Side-chain swaps in an antibody Fv against a glyoxalase-family protein

The binder covers a patch of beta strands, the charge-rich loops around them and the edge of a helix. This surface belongs to a glyoxalase/fosfomycin resistance/dioxygenase domain-containing protein from Pseudomonadota, and the binder is an antibody Fv made of VH and VL chains. Every structure and outcome here is computed, and none is measured.

Target sequence: MMTLPDELHHVGVAVPLAIPVLISTDIARASETYASKGFSVVNAAHNYLILRRRTVELHMSSVTHIPEPHCVSAYIRVSDVDDWHAAFKNGRAKRLSTVEDKPWGMREFHFIDDDGNLLNIGQMLPSHIAFDA

Starting design: VH: EVQLVQSGAEVKKPGESLKISCKGSGYFFINRDIGWVRQMPGKGLEWMGIILPYSSDTRYSPSFQGQVTISADKSITTAYLQWSSLKASDTAMYYCARLTPLFNFPYWGQGTLVTVSS VL: DIVMTQTPLSSPVTLGQPASISCRSSQSLQEGIEFAYLSWLQQRPGQPPRLLIYDADNRYSGVPDRFSGSGAGTDFTLKISRVEAEDVGVYYCMQTYKEPFTFGGGTKVEIK

In silico complex, binder last:
């Protein structure tokens, strides 16, 4: 069992937070994958992972099989999307998109991990003030 | 259950266009790659490419880049393989497959036989 | 491109006897120490391919336990412990470590 350090709940964070919980049939492989993408990984008791990079936190729960259909996804808002993309480029052939400016005012990419969880990582474009209003 | 149902056999002449289809069901269509595999008569298997319907991101084997178009229509959960101008050497069986996130090929369509002759 | 070489090209086997098929890749198919991105497919006459083994040694759901995979790095083996009439067909190894994904040339298993 692991407790979070107190200083993490105060670091530039608007409270409250929502934390995506991903699923995996192989948390050892998932741990290696997310570590290679710049996450710190803590394996809590009962095969539950806490994944952190910068101020972003994700959790991962162990399951016996991936359901069909599988719809687990998250949109992660960041301030440095190109740095995130560079960190995600490691490893073998994986479903990692290029970074693109989208008509909805975001510069973003997406990643589908080994268990089929879909992550969108995006940064707000300054020229799209209408989305900020 | 996951199913892939392909369009029926085609008999075409060189120079004609063709678009064959692969309809997926029993899974979240946009979130899994659909791949296309060619098998020429009496020959082995050749990977042609994959598409992720979520983004329409398409990746081709170098041998097929510029020779075919892979696409998908999310609204009817269907992937396509398309030629603008068929050649006799395109005569083959064409399979679609749904991949796992680790790019394993557990689900296959029944195949579409394409015959191109004058 | 990663070249996949299968041997033998043809494997005539007496019913109930074992069969062994080799697959060699031109590059390692492993990232780290535990996982190889190597699959084995079966294609019965007139049928689409069917996944038998993934990750070099994991039997896919519904595949009989007479099929087993082994190997690591660049050398992989598919074994059928007791060949049955329904096992007639062509067997392919496939790598999905790097694009383009590539297949071995196939091994025809037949009853002699």
């Amino acid at each position: 069992m692991m407790t979070l350090p107190d200083e993490l709940h105060h670091v530039g964070v608007a409270v409250p937070l929502a934390i995506p919980v991903l699923i995996s049939t192989d948390i050892a492989r998932a741990s290696e994958t997310y570590a290679s993408k710049g996450f710190s990984v803590v394996n809590a008791a009962h095969n539950y992972l806490i994944l952190r990079r910068r101020t972003v936190e994700l959790h991962m729960s162990s399951v016996t099989h991936i359901p069909e259909p599988h719809c687990v996804s998250a949109y992660i808002r960041v301030s440095d999307v190109d740095d995130w993309h560079a960190a995600f480029k490691n490893g073998r052939a994986k479903r990692l998109s290029t970074v693109e400016d989208k008509p909805w005012g975001m510069r973003e990419f997406h990643f589908i991990d080994d268990d089929g969880n879909l992550l969108n990582i995006g940064q707000m474009l300054p020229s799209h003030i209408a989305f900020d209003a | 259950e996951v199913q892939l149902v392909q369009s029926g056999a085609e008999v075409k002449k060189p120079g004609e266009s063709l678009k064959i289809s692969c309809k997926g069901s029993g899974y979240f269509f946009i979130n899994r790659d659909i791949g296309w595999v060619r098998q020429m008569p009496g020959k082995g298997l050749e990977w042609m490419g994959i598409i992720l319907p979520y983004s329409s991101d398409t990746r081709y084997s170098p041998s097929f880049q510029g020779q075919v178009t892979i696409s998908a229509d999310k609204s009817i959960t269907t992937a396509y393989l398309q030629w603008s101008s068929l050649k006799a050497s395109d005569t083959a069986m064409y399979y679609c497959a749904r991949l796992t996130p680790l790019f394993n090929f557990p689900y296959w369509g029944q195949g579409t036989l394409v015959t191109v002759s004058s | 491109d990663i070249v996949m070489t299968q041997t033998p090209l043809s494997s005539p086997v007496t019913l109930g006897q074992p069969a062994s098929i080799s697959c060699r890749s031109s590059q390692s198919l492993q990232e780290g120490i535990e996982f190889a991105y190597l699959s084995w497919l079966q294609q019965r006459p007139g049928q689409p391919p069917r996944l038998l083994i993934y990750d070099a040694d994991n039997r896919y759901s519904g595949v009989p336990d007479r099929f087993s995979g082994s190997g690591a790095g660049t050398d992989f083996t598919l074994k059928i412990s007791r060949v049955e009439a329904e096992d007639v067909g062509v067997y392919y190894c496939m790598q999905t470590y790097k694009e383009p994904f590539t297949f071995g040339g196939g091994t025809k298993v037949e009853i002699k």

Numbering is sequential along each chain, and binder residues are marked VH or VL. Each round is compared with the incumbent, the best design so far.

Round 1. Predicted binding strength for the VH F103N variant is far lower than for the starting design. VH Phe103, in CDR-H3, rests against target Lys94 and Arg95, whose long side chains offer a ring plenty of surface. The variant cannot be placed reliably on the target, but a small polar asparagine probably gives up that packing. Phenylalanine stays.

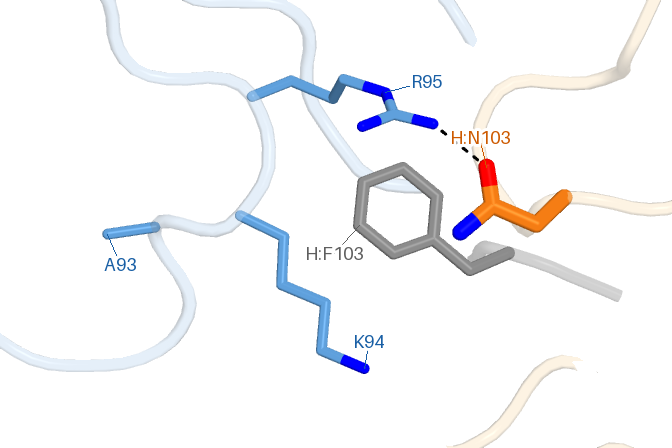
VH F103N beside target Ala93, Lys94 and Arg95, with the old side chain gray, the new one orange and target residues blue. These views use one predicted model apiece and draw its polar contacts as dashes; the text goes by what most predictions agree on, which may be fewer bonds.

Round 2. The swap is VH L52H, and predicted affinity worsens sharply. VH Leu52, in CDR-H2, lies against target Arg95 and Ile112. No trustworthy arrangement emerges for histidine. A flat, polar ring may be a poor substitute for a branched hydrocarbon next to isoleucine. The incumbent stands.

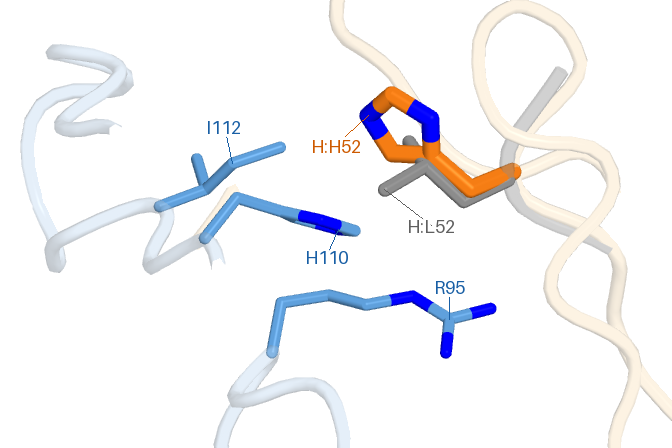
VH L52H laid onto the earlier design's pose, with target Arg95, His110 and Ile112.

Round 3. The modelled effect of VH N31R on binding is strongly favorable. VH Asn31, in CDR-H1, only grazes target His70, Ile112 and Leu118. Arginine packs against target Cys71 and Leu118 and hydrogen-bonds to the backbone of target Val72 and Gly116. Its length seems to let it both cover surface and donate hydrogen bonds beyond asparagine's reach. Elsewhere, VH Arg32 gains a salt bridge with target Glu68, VL Glu31 gains one with target Arg92, and VL Phe35 meets target Glu32. This variant becomes the incumbent.

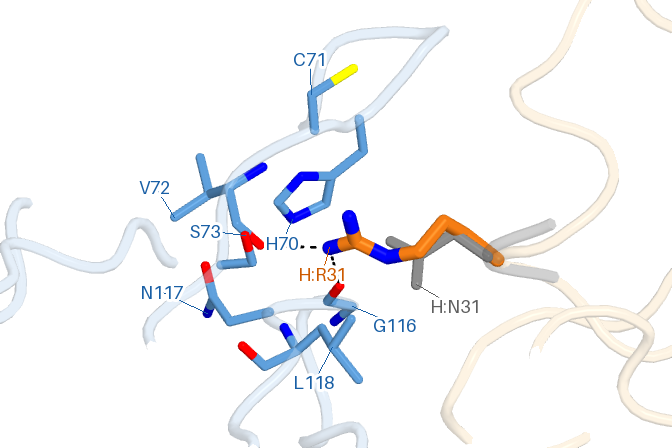
VH N31R with target His70, Cys71, Val72, Gly116 and Leu118.

Round 4. Computed binding for the VH Y54N/F103Y variant looks much weaker than for the incumbent. VH Tyr54, in CDR-H2, covers target His110 and Leu118 and hydrogen-bonds to target Asn120, while VH Phe103 lines target Ala93, Lys94 and Arg95. The new complex is too uncertain to read. Losing one ring, adding a hydroxyl to the other, or both could be responsible. Neither swap is kept.

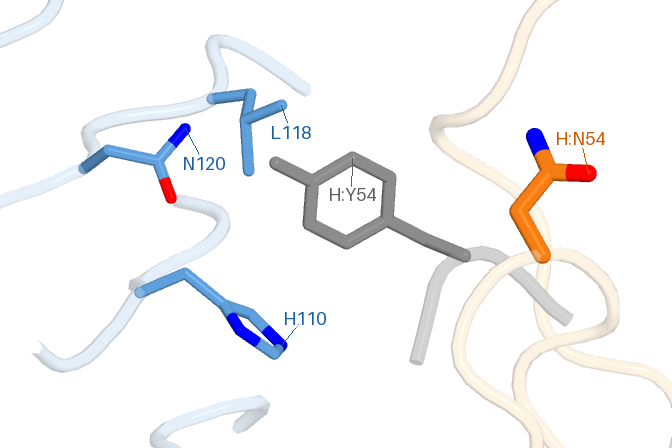
VH Y54N laid onto the earlier design's pose, with target His110, Leu118 and Asn120.

Round 5. With VH I50E, expected affinity falls steeply. VH Ile50, in CDR-H2, has only a glancing contact with target Arg95. An acid near an arginine sounds attractive, yet the variant finds no dependable binding position, so contacts do not explain the loss. Glutamate may put a charge where the antibody needs hydrophobic support for its own loops. Isoleucine stays.

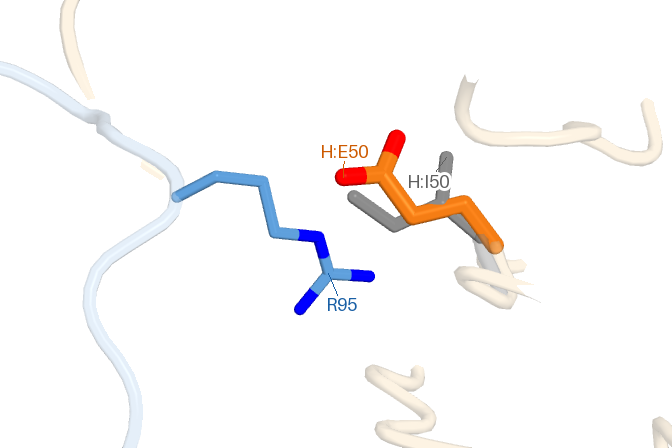
VH I50E laid onto the earlier design's pose, with target Arg95.

Round 6. The predicted effect of VH F28I/D33E on binding is severely detrimental. Both positions are in CDR-H1, where VH Phe28 leans on target Pro69 and Cys71, and VH Asp33 packs and forms a salt bridge with target Arg95. The variant's contacts are unresolved. Each swap keeps the broad chemistry while changing shape or reach, which suggests a problem of fit, though this round cannot say where. Both are dropped.

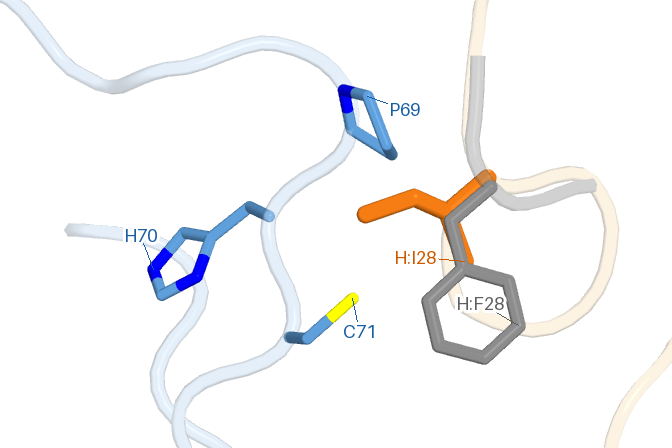
VH F28I laid onto the earlier design's pose, with target Pro69, His70 and Cys71.

Round 7. Modelled binding strength for the VH S55D variant is higher than for the incumbent. VH Ser55, in CDR-H2, hardly reaches target His110, whereas aspartate sits against it and forms a hydrogen bond. A carboxylate extends farther than serine's hydroxyl and is a good partner for histidine, which plausibly explains the gain. Nearby, VH Arg59 takes over from VH Asp57 in packing against target Arg95 and loses a hydrogen bond to the backbone of target Leu96. VH Phe28 also leaves target Pro69. The swap is carried forward with VH N31R.

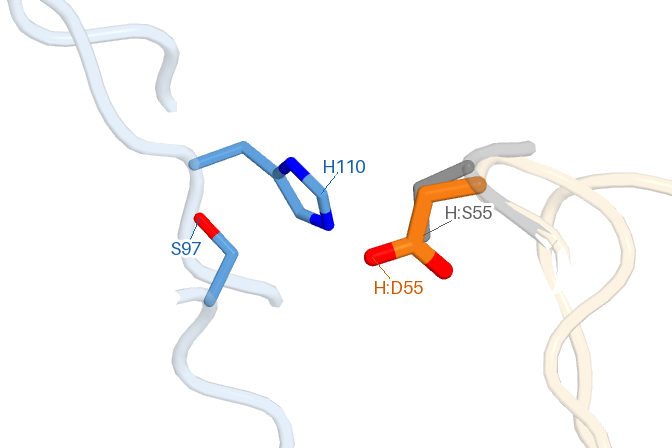
VH S55D with target Ser97 and His110.

Round 8. The swaps are VL F35N/T96L, and computed affinity drops a long way. VL Phe35, in CDR-L1, rests on Arg29 in the target helix, and VL Thr96, in CDR-L3, just brushes target Ala93. With no credible model of the new complex, the loss of a ring and crowding by leucine both remain possible causes. The incumbent is unchanged.

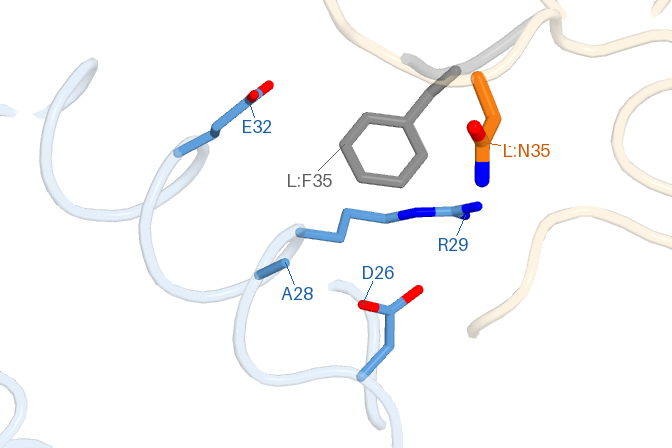
VL F35N laid onto the earlier design's pose, with target Asp26, Ala28, Arg29 and Glu32.

Round 9. The expected effect of VH L102R on binding is roughly neutral. VH Leu102, in CDR-H3, touches target Arg29 and Asp114. Arginine keeps the packing against target Asp114 and adds a salt bridge to it, but also brings a positive charge close to target Arg29. Attraction and repulsion may cancel, a reminder to check every neighbor of a new charge. The incumbent keeps leucine.

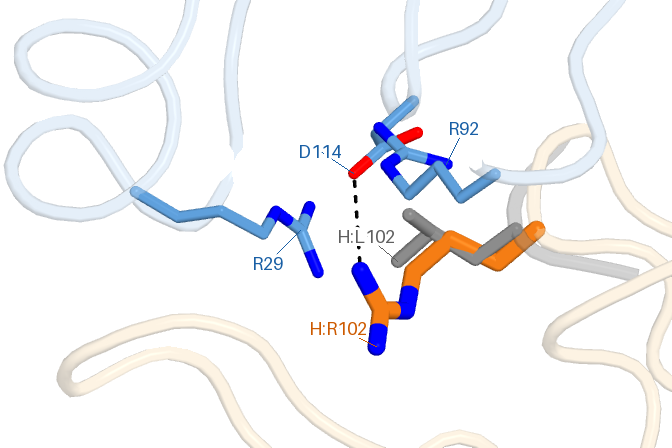
VH L102R with target Arg29, Arg92 and Asp114.

Round 10. The VH L52Q variant is predicted to bind far more weakly than the incumbent. The leucine that meets target Arg95 and Ile112 is again removed, and glutamine's contacts cannot be established. Two differently shaped polar residues have now fared badly here, suggesting a need for a hydrophobic side chain. Leucine remains.

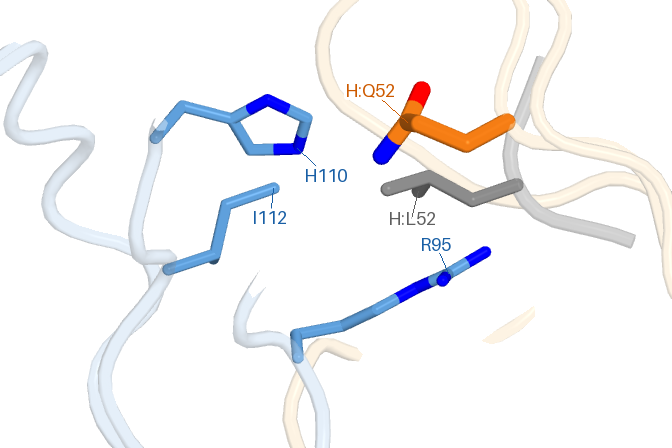
VH L52Q with target Arg95, His110 and Ile112.

Round 11. With VH P101K/VL Y97W, modelled affinity worsens greatly. VH Pro101, in CDR-H3, fits against target Asp114, Asp115 and Gly116. VL Tyr97, in CDR-L3, lies on target Arg92 and shares a backbone-to-backbone hydrogen bond with target Ala93. Although lysine might seem suited to the aspartates, no convincing complex results. Either larger side chain could disturb the fit, and neither is retained.

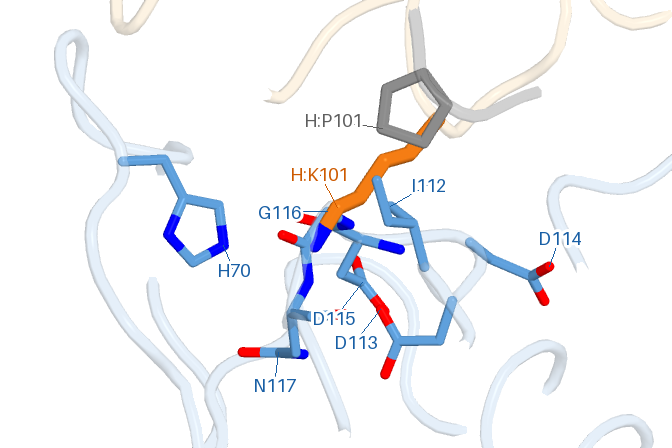
VH P101K laid onto the earlier design's pose, with target residues including Asp114, Asp115 and Gly116.

Round 12. The computed effect of VL F35Y on binding is about neutral. Tyrosine preserves phenylalanine's contact with target Arg29 and adds a hydrogen bond to target Asp26. That bond may do little more than replace those both groups would otherwise make with water. The swap is not carried forward.

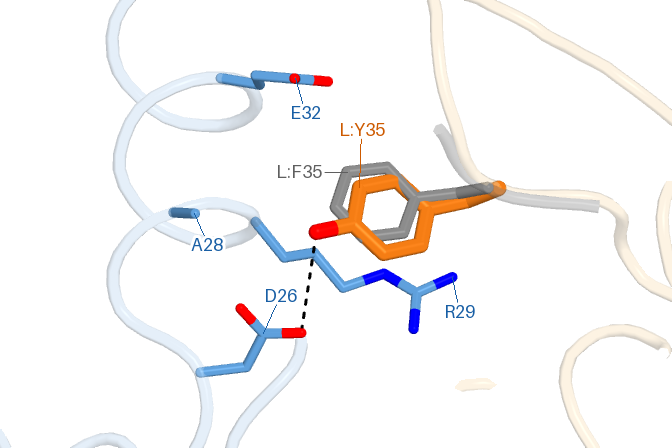
VL F35Y with target Asp26, Ala28, Arg29 and Glu32.

Round 13. Expected binding strength for the VH P101Q variant is far below the incumbent's. This time the proline against target Asp114, Asp115 and Gly116 is changed alone, and that is enough to leave the binding geometry in doubt. Its compact ring probably fits this target loop while also restraining CDR-H3. Proline stays.

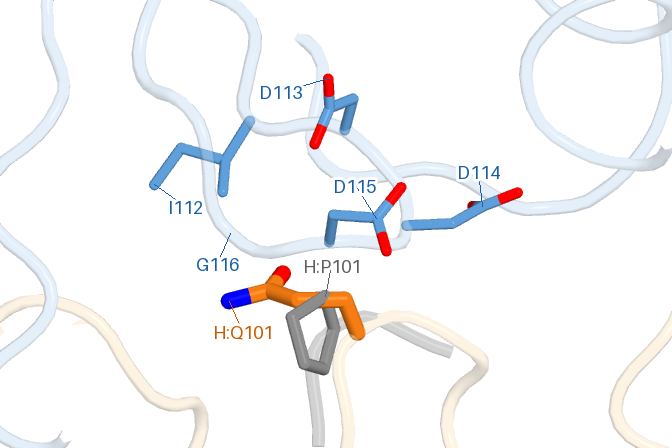
VH P101Q with target Ile112, Asp113, Asp114, Asp115 and Gly116.

Round 14. The swaps are VH L102R/VL Y37E, and predicted affinity improves. VL Tyr37, in CDR-L1, packs and hydrogen-bonds with target Arg92, while glutamate forms salt bridges with both target Arg92 and Lys94. VH Arg102 retains leucine's packing partners and bridges to target Asp114, still near the like charge of target Arg29. The backbone of VL Thr96 gains a hydrogen bond to target Lys94. Meanwhile, VH Asp33 and VH Arg59 lose packing against target Arg95, as does VH Phe103 against target Ala93. Since VH L102R alone is about neutral, the gain likely comes from the glutamate or from the pairing, as VL Y37E is untested alone. Both swaps enter the incumbent.

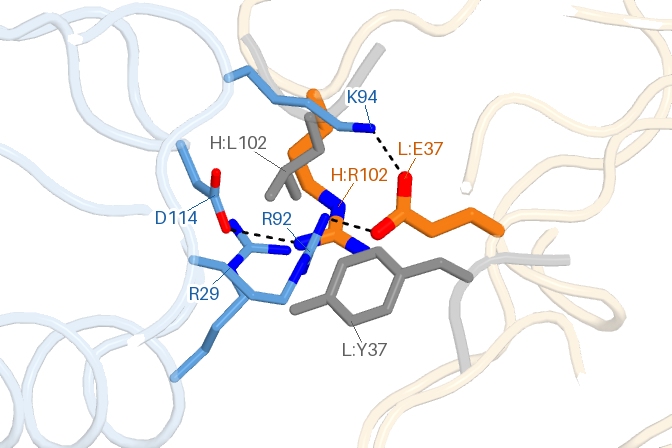
VH L102R/VL Y37E with target Arg29, Arg92, Lys94 and Asp114.

Round 15. The modelled effect of VH D33E on binding is strongly detrimental. VH Asp33 forms a salt bridge with target Arg95, and the glutamate variant yields no reliable interface. The charge is unchanged, so one extra methylene probably misplaces the carboxylate or crowds its neighbors. This could also account for round 6, though it does not clear VH F28I. Aspartate is kept.

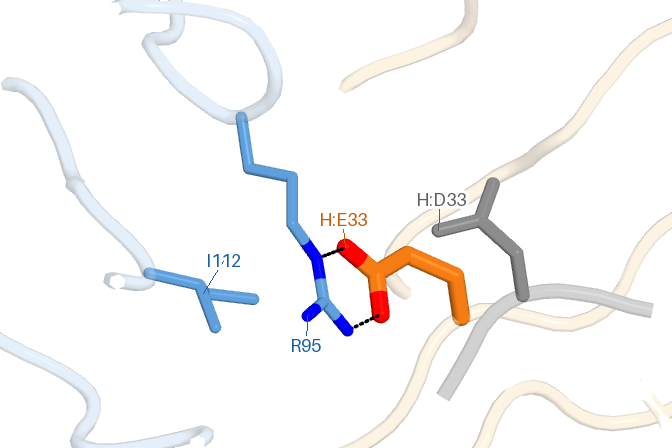
VH D33E with target Arg95 and Ile112.

Round 16. Computed binding strength for the VH I51D/R98H variant is much lower than for the incumbent. VH Ile51, in CDR-H2, scarcely meets target Arg95, while VH Arg98, in CDR-H3, forms a salt bridge with target Glu68. How the variant sits is unclear. Histidine, shorter and mostly uncharged, is unlikely to keep the bridge, and aspartate may unsettle the antibody's own packing, but the effects cannot be separated. The incumbent stands.

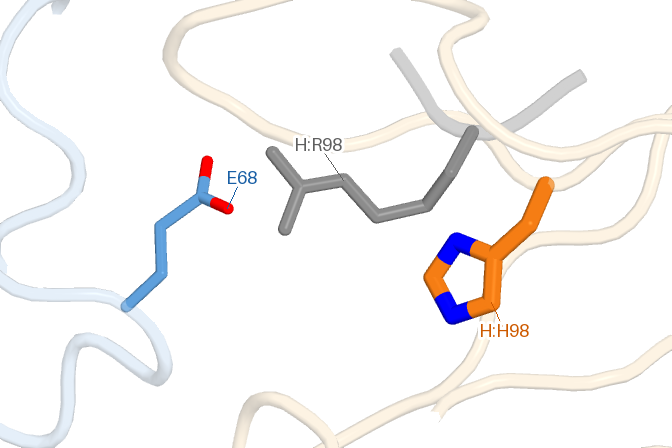
VH R98H with target Glu68.

The best design overall is that of round 14, carrying VH N31R/S55D/L102R and VL Y37E. It is predicted to bind far better than the start, and its interface is modelled with confidence.

Final design: VH: EVQLVQSGAEVKKPGESLKISCKGSGYFFIRRDIGWVRQMPGKGLEWMGIILPYDSDTRYSPSFQGQVTISADKSITTAYLQWSSLKASDTAMYYCARLTPRFNFPYWGQGTLVTVSS VL: DIVMTQTPLSSPVTLGQPASISCRSSQSLQEGIEFAELSWLQQRPGQPPRLLIYDADNRYSGVPDRFSGSGAGTDFTLKISRVEAEDVGVYYCMQTYKEPFTFGGGTKVEIK

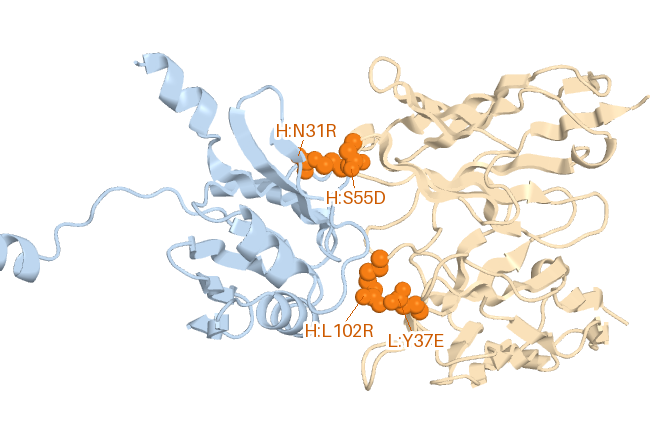
The whole final complex, with the target pale blue, the binder pale orange and side chains that differ from the start as orange spheres.

Around the target's basic loop, the predictions favor well-placed acids alongside hydrophobic packing. VH Asp33 and VH Asp57 pair with target Arg95, VH Leu52 and VH Phe103 lie against it, and VL Glu37 pairs with target Arg92 and Lys94. Across the strands, they favor a long hydrogen-bond donor, VH Arg31, reaching the backbone of target Val72, and a short acceptor, VH Asp55, at target His110 beside the ring of VH Tyr54. At the acidic loops, the best design keeps compact VH Pro101 against target Asp114 to Gly116 and positive VH Arg98 at target Glu68.

There is latitude near target Arg29, where VH position 102 accepts leucine or arginine and VL position 35 accepts phenylalanine or tyrosine. The predictions argue against polar replacements for VH Leu52, a small polar residue for VH Phe103, an acid for VH Ile50, a longer acid for VH Asp33 and long flexible side chains for VH Pro101. Overall, they favor preserving the close-fitting residues and extending those that fall just short of a suitable partner, with each new charge weighed against all its surroundings.